The binder, a nanobody, covers a patch of β-strands, loops and adjoining helices on a PqqD family protein from Propionibacteriaceae. This surface mixes aromatic and aliphatic side chains with charged ones. Every structure and binding outcome described here is computed, not measured.

Target sequence: MPDRYEVEELRDHYYIIRGREDGDLAETRVFVDPAVLADLRIEGVSAPDVVTTTIDYLLERQRIDDLPTQVDIEDVAAAYDDFAEHLRTRLGPAQG

Starting nanobody: EVKLVESGGGLVQPGGSLRLSCAASGFTVSDYAMGWYRQTPGKQRDLVADILKHGLLFYGDSVKGRFTISRDNTKNTVYLQMNSLKPEDTAVYYCAALGSFPRSGTYWGQGTQVTVSS

In silico complex, binder last:
Amino acid sequence: MPDRYEVEELRDHYYIIRGREDGDLAETRVFVDPAVLADLRIEGVSAPDVVTTTIDYLLERQRIDDLPTQVDIEDVAAAYDDFAEHLRTRLGPAQG
Amino acid sequence: EVKLVESGGGLVQPGGSLRLSCAASGFTVSDYAMGWYRQTPGKQRDLVADILKHGLLFYGDSVKGRFTISRDNTKNTVYLQMNSLKPEDTAVYYCAALGSFPRSGTYWGQGTQVTVSS
């Protein structure tokens, strides 16, 4: 895992991610559209879990201070073919 | 080429109003999160207001209730209506096209000075 970050729930399906890279503070806003989650067949999960899983996915490819100010789940899914399956694998129901 | 041009700044008395404009070219403002930030000498740029791609608005605590951000997609322009101005609002105001995945960078205008003084 990259450096620690914090998640704050906002209104209207937005979340703020706050983290540090080498002491630099970074802030990213993540939009989790429920209609997009339904289209991706992401079941039985909380939006905060989708947010953290998405950010962890992106941090495998870039530094936290290089994340854009806004990330829309739909745009991540459009950019990476395996993103929806990654979410389903990591967030799928464990039991029942 | 992405370009943001701010206008509408100036000198105004406390309690007065100004309307800032940010004309964008090289992209469509409705496809991006757009914002206004302000900076005083020696300090980092502070969020004044954002309008997110899906229309959600955010305001800094010190301006909430006094400032209104809006977007006119037919003119590709973002506005900041500033009412009940206070000396503390004195700053250079920057329009920003905020990085939106997969684009990570924020594009900034050159800024417009707002001075609130008697």

Numbering is sequential along each chain rather than by an antibody scheme. At the start, the binder's CDR2 lies against the strands, with salt bridges from its Asp50 to target Arg29 and its Lys53 to target Asp72 and Asp75. In CDR3, Gly99 pairs with the backbone of target Thr69 and Gln70. Binder Phe101 also bonds to the Gln70 backbone and rests in a largely hydrophobic site formed by target Leu58, Pro68, Val71, Asp75, Val76, Ala79 and Tyr80. Each variant is built on and compared with the incumbent, the best design so far.

S100N+F101I decreases predicted affinity. Binder Ser100 only grazes target Pro68 and Gln70, whereas Phe101 is extensively engaged. The variant cannot be placed reliably on the target, leaving the responsible edit unclear.

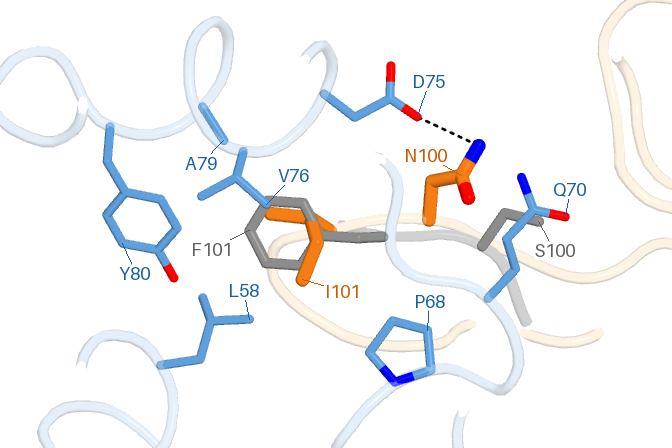
S100N+F101I near target Pro68, Gln70 and Val76, with old side chains gray, new ones orange and target residues blue. Here and below, any dashes link polar atoms that lie close in one sampled model; the text counts only contacts that most of the models share.

L56V+F101I is also predicted to impair binding. Alongside the loss of the ring, it shortens a binder leucine that lies against target Arg11 and Tyr14. No dependable complex emerges to show the new contacts.

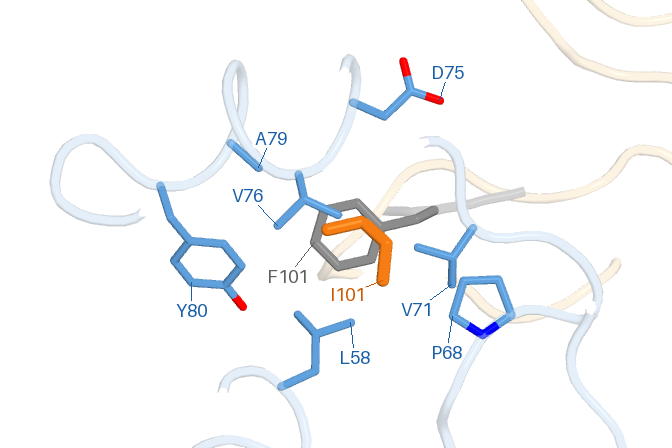
F101I among target Leu58, Pro68, Val71 and Val76.

With L57E+F101I, predicted affinity again decreases. Glutamate replaces a binder leucine that just brushes target Arg11, but the binding geometry is too uncertain to interpret.

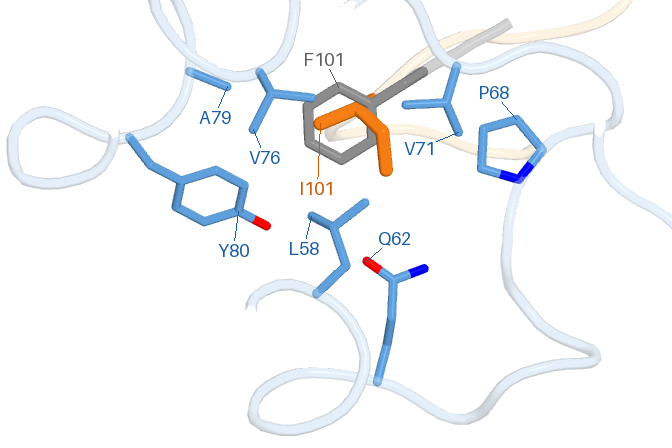
F101I beside target Leu58, Val76 and Tyr80.

L52T+L56V+L57E+F101I increases predicted affinity and becomes the incumbent. Binder Thr52 retains packing against target Tyr14 and adds a hydrogen bond to it, Val56 stays on that ring, and Glu57 makes a backbone hydrogen bond to target Arg11. Binder Ile101 occupies the hydrophobic site less extensively than phenylalanine. CDR3 loses its backbone pairing, while binder Asp50, Ser100 and Pro102 gain contacts with target Gln70, Asp75 and Ala79, respectively. L52T is the only previously untried edit, and its hydroxyl plausibly helps, but the combination itself may matter.

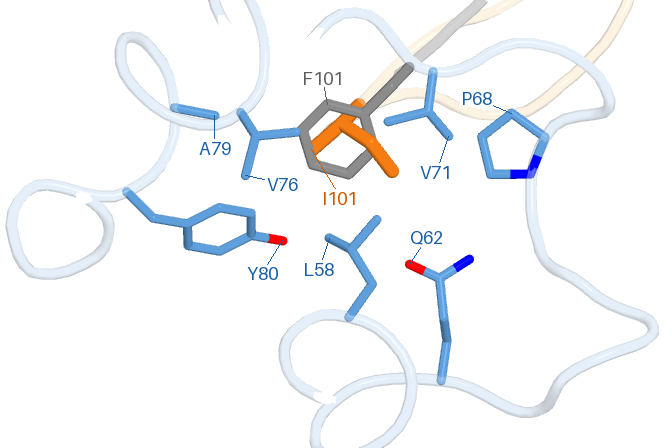
F101I with target Leu58, Pro68, Val76 and Tyr80.

A33L+T52F+H54R+G99W is predicted to impair binding severely. All four binder residues grow, and the side chains that hydrogen-bond to target Tyr14 and Asp72 are replaced. Crowding is plausible, although no reliable structure confirms it.

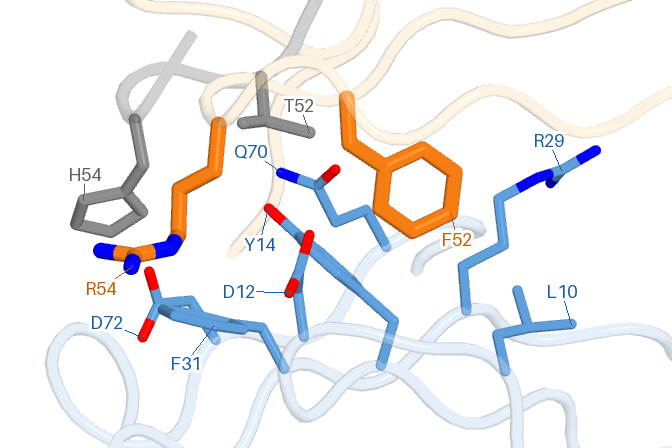
T52F+H54R near target Tyr14, Phe31 and Asp72.

T52W+F58W sharply decreases predicted affinity. Binder Thr52 and Phe58 share target Tyr14, and Phe58 also meets target Leu10 and Arg29. The variant's placement is uncertain, but two tryptophans may be too bulky for this shared surface.

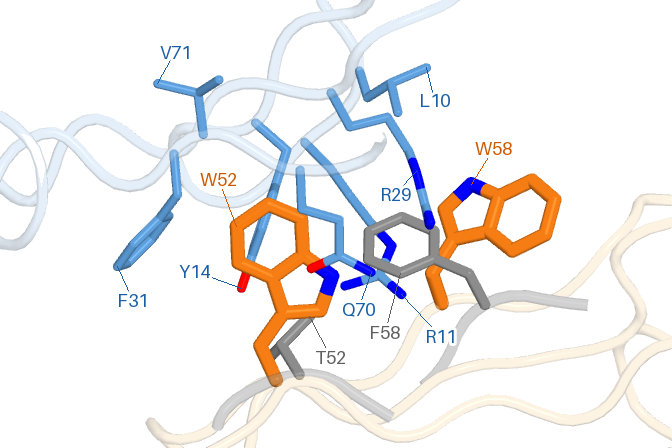
T52W+F58W beside target Leu10, Tyr14 and Arg29.

For D50T+S104T, predicted affinity decreases. Binder Thr50 makes only a hydrogen bond to target Arg29 where aspartate forms a salt bridge, and the bond to target Gln70 disappears. Binder Thr104 loses serine's hydrogen bond to the backbone of target Asp66. The missing charge pair is a likely cost, though it is not isolated.

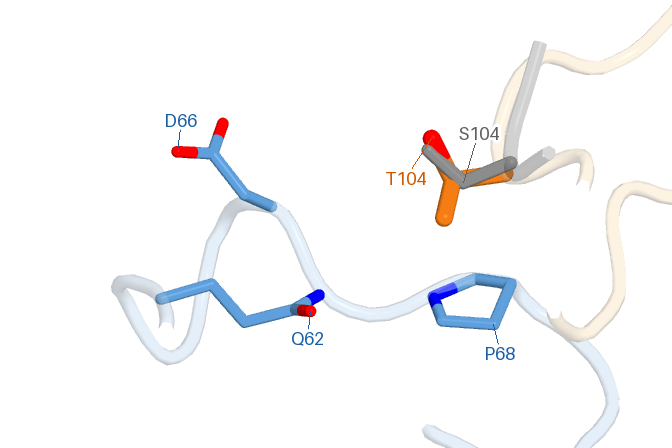
S104T near target Gln62, Asp66 and Pro68.

H54N+S104Y leaves predicted affinity essentially unchanged, and the incumbent stays. Binder Asn54 gives up histidine's hold on target Phe31 and Asp72, and Tyr104 finds no lasting partner. New backbone hydrogen bonds from binder Leu98 and Gly99 to target Gln70 may compensate.

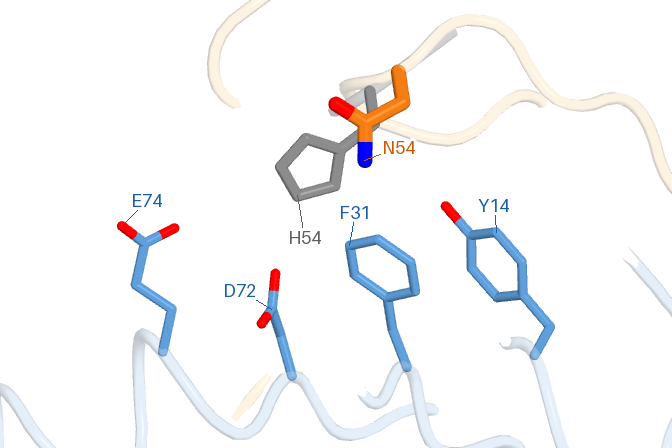
H54N beside target Tyr14, Phe31 and Asp72.

V56N+E57Y is predicted to impair binding. Binder Asn56 keeps valine's contact with target Tyr14 and adds a hydrogen bond, while Tyr57 preserves the backbone bond to target Arg11. These contacts do not explain the decrease.

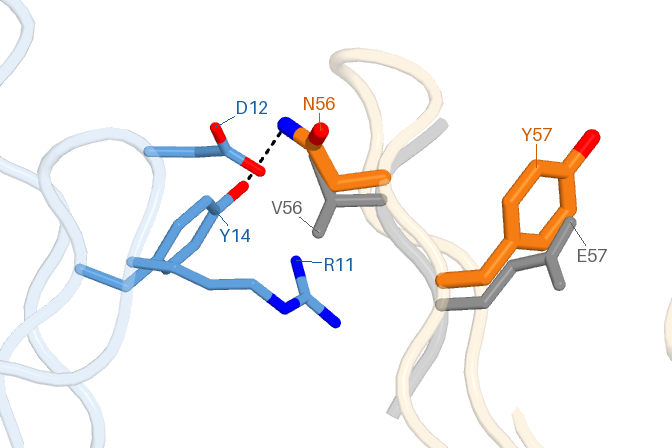
V56N+E57Y with target Arg11, Asp12 and Tyr14.

T52Y+V56D+I101L+P102F brings a large decrease in predicted affinity. It introduces bulk and charge at binder positions facing target Tyr14 and reshapes two residues at the hydrophobic site. Without a trustworthy complex, either region could be responsible.

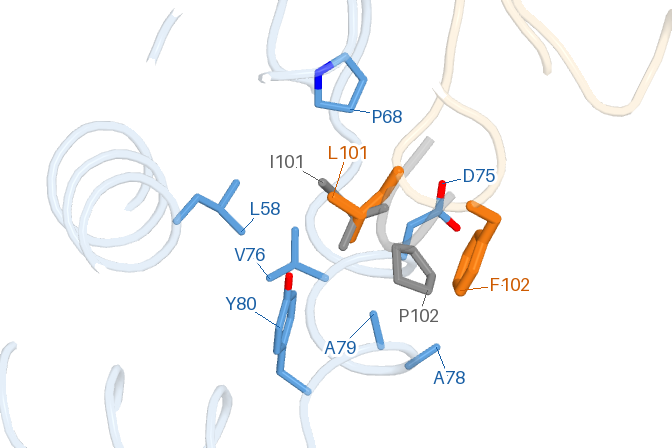
I101L+P102F near target Leu58, Val76 and Ala79.

S100N+S104P is predicted to improve binding, and both edits are carried forward. The binder serines' hydrogen bonds to target Asp75 and Asp66 vanish, and their replacements make only glancing contact. However, binder Gly99 regains backbone pairing with target Gln70, while binder Ala33 and Leu98 settle against target Gln70 and Thr69. The benefit may be indirect, with proline's restricted backbone favoring a better-seated loop.

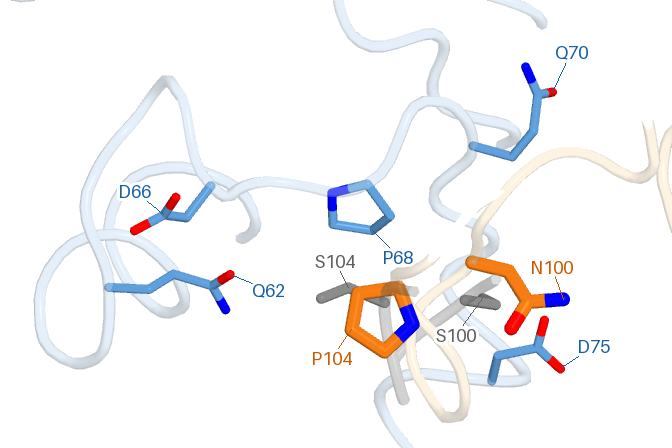
S100N+S104P beside target Asp66, Pro68, Gln70 and Asp75.

With V56L+N100G+I101L+G105E, predicted affinity decreases markedly. Binder Leu101 keeps target Pro68 and Val76 but loses isoleucine's contacts with target Leu58, Val71 and Asp75. Binder Leu56 adds target Asp12, and Glu105 has no stable partner. Poorer filling of the hydrophobic site and a loop loosened by glycine could both contribute.

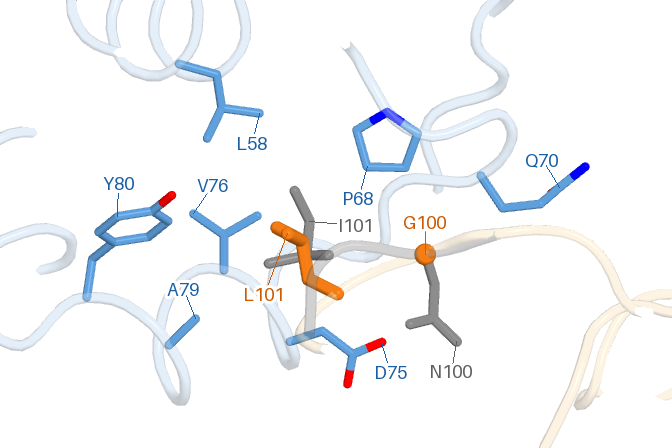
N100G+I101L near target Leu58, Pro68, Gln70 and Val76.

H54R+P104F greatly decreases predicted affinity. Binder Arg54 remains on target Phe31 but trades the hydrogen bond to target Asp72 for a salt bridge to target Asp33. Binder Phe104 loses proline's light touch on target Pro68. The new charge pair apparently cannot offset arginine's bulk or the loss of proline's restraint.

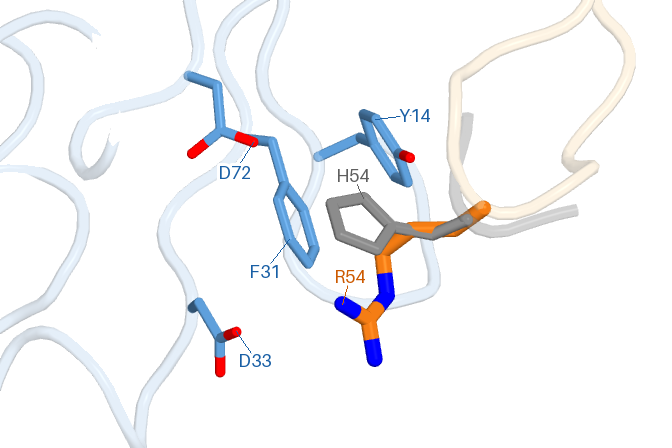
H54R with target Phe31, Asp33 and Asp72.

A33Y+K53I+F58M+I101T is predicted to impair binding heavily. It removes the binder lysine that bridges target Asp72 and Asp75, takes a ring away from the strands, enlarges the residue facing target Gln70, and makes binder position 101 polar. Each could be costly, but the bound arrangement is unresolved.

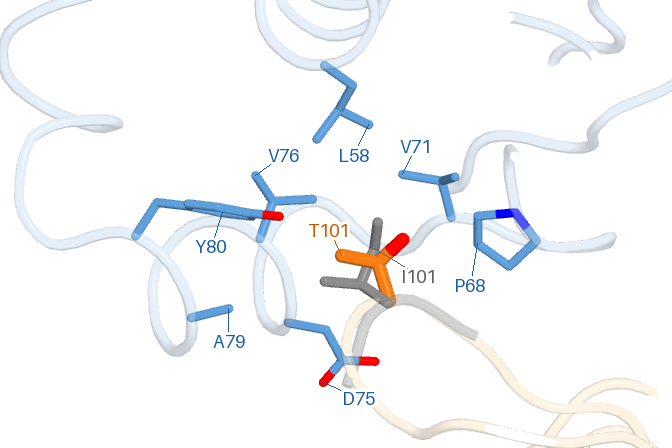
I101T among target Leu58, Pro68, Val71 and Val76.

D50G+T52N+F58I+P104S likewise causes a steep decrease in predicted affinity. Both binder partners of target Arg29, Asp50 and Phe58, are replaced, as is the threonine bonded to target Tyr14. No credible placement results, perhaps because so much of the strand contact changes at once.

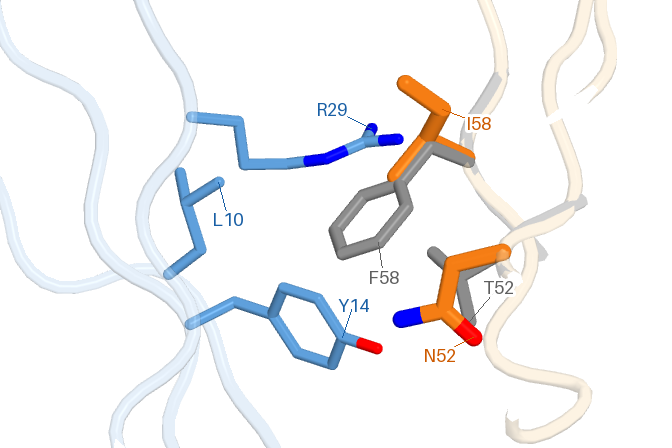
T52N+F58I, laid onto the incumbent's pose, near target Leu10, Tyr14 and Arg29.

For E57Y+F58S+G99R+I101T, predicted affinity decreases strongly. Small polar residues replace binder Phe58 and Ile101, and arginine replaces the glycine paired with target Gln70. Lost hydrophobic packing and crowding are reasonable guesses, as the variant has no well-defined orientation.

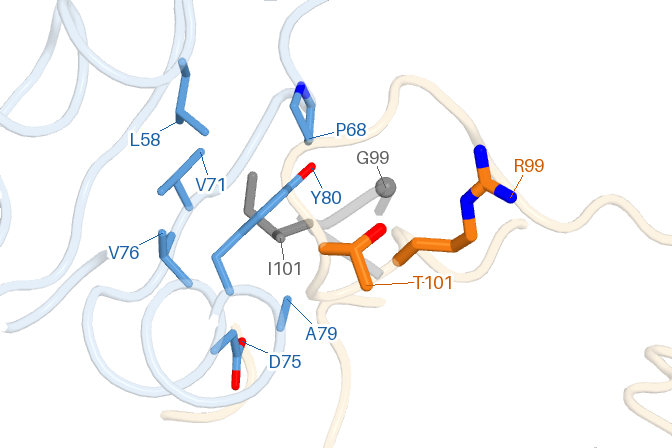
G99R+I101T beside target Pro68, Val71 and Asp75.

P102K+R103N increases predicted affinity, and both edits are kept. In the incumbent, neither binder residue engages the target consistently. Lys102 now lies against target Asp75 and forms a salt bridge with it, while Asn103 remains unengaged. This points to lysine complementing the acidic patch, although an indirect effect of R103N is possible.

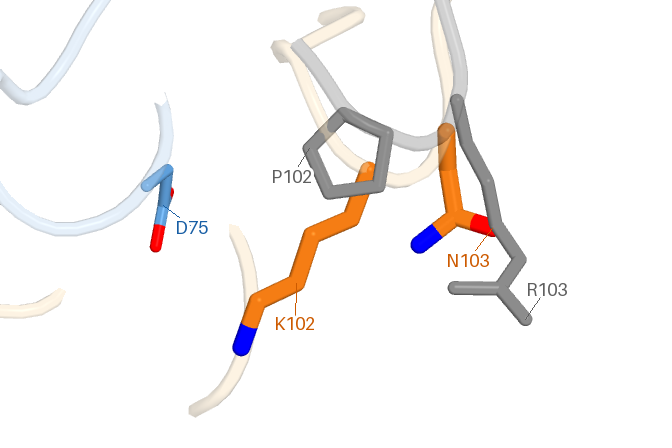
P102K+R103N with target Asp75.

The best design overall carries L52T+L56V+L57E+S100N+F101I+P102K+R103N+S104P. Its interface is confidently modelled, and its predicted affinity is far above that of the start.

Final nanobody: EVKLVESGGGLVQPGGSLRLSCAASGFTVSDYAMGWYRQTPGKQRDLVADITKHGVEFYGDSVKGRFTISRDNTKNTVYLQMNSLKPEDTAVYYCAALGNIKNPGTYWGQGTQVTVSS

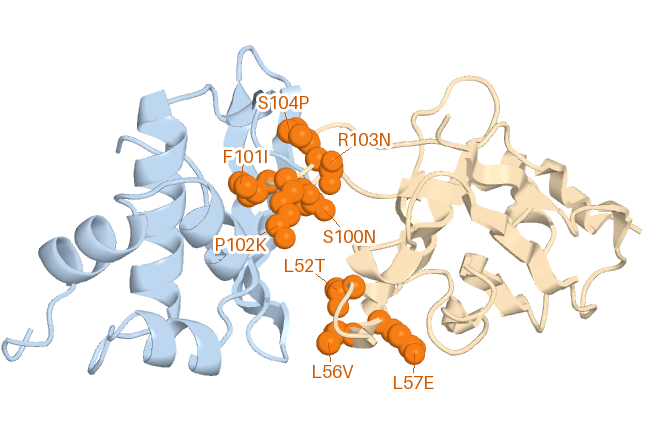
The final complex, with the target pale blue, the binder pale orange and side chains that differ from the start as orange spheres.

Over the target's strands, the predictions favor compact binder residues at Tyr14, namely hydrogen-bonding Thr52 and nonpolar Val56, with binder Phe58 spanning target Leu10, Tyr14 and Arg29. They also favor complementary charges: binder Asp50 at target Arg29, Lys53 at target Asp72 and Asp75, and Lys102 at target Asp75. Binder His54 suits target Phe31 and Asp72, though asparagine is tolerated in one combination. In CDR3, the preferred arrangement has Gly99 paired with the backbone of target Thr69 and Gln70, proline at 104, and a hydrophobic residue at 101, where isoleucine succeeds only alongside the remodelled CDR2.

The predictions disfavor aromatic bulk at binder position 52, large residues at 33 or 99, arginine at 54, leucine or threonine at 101, and removal of Phe58 or the salt bridges. Because every variant combines edits, these preferences are best supported as a set.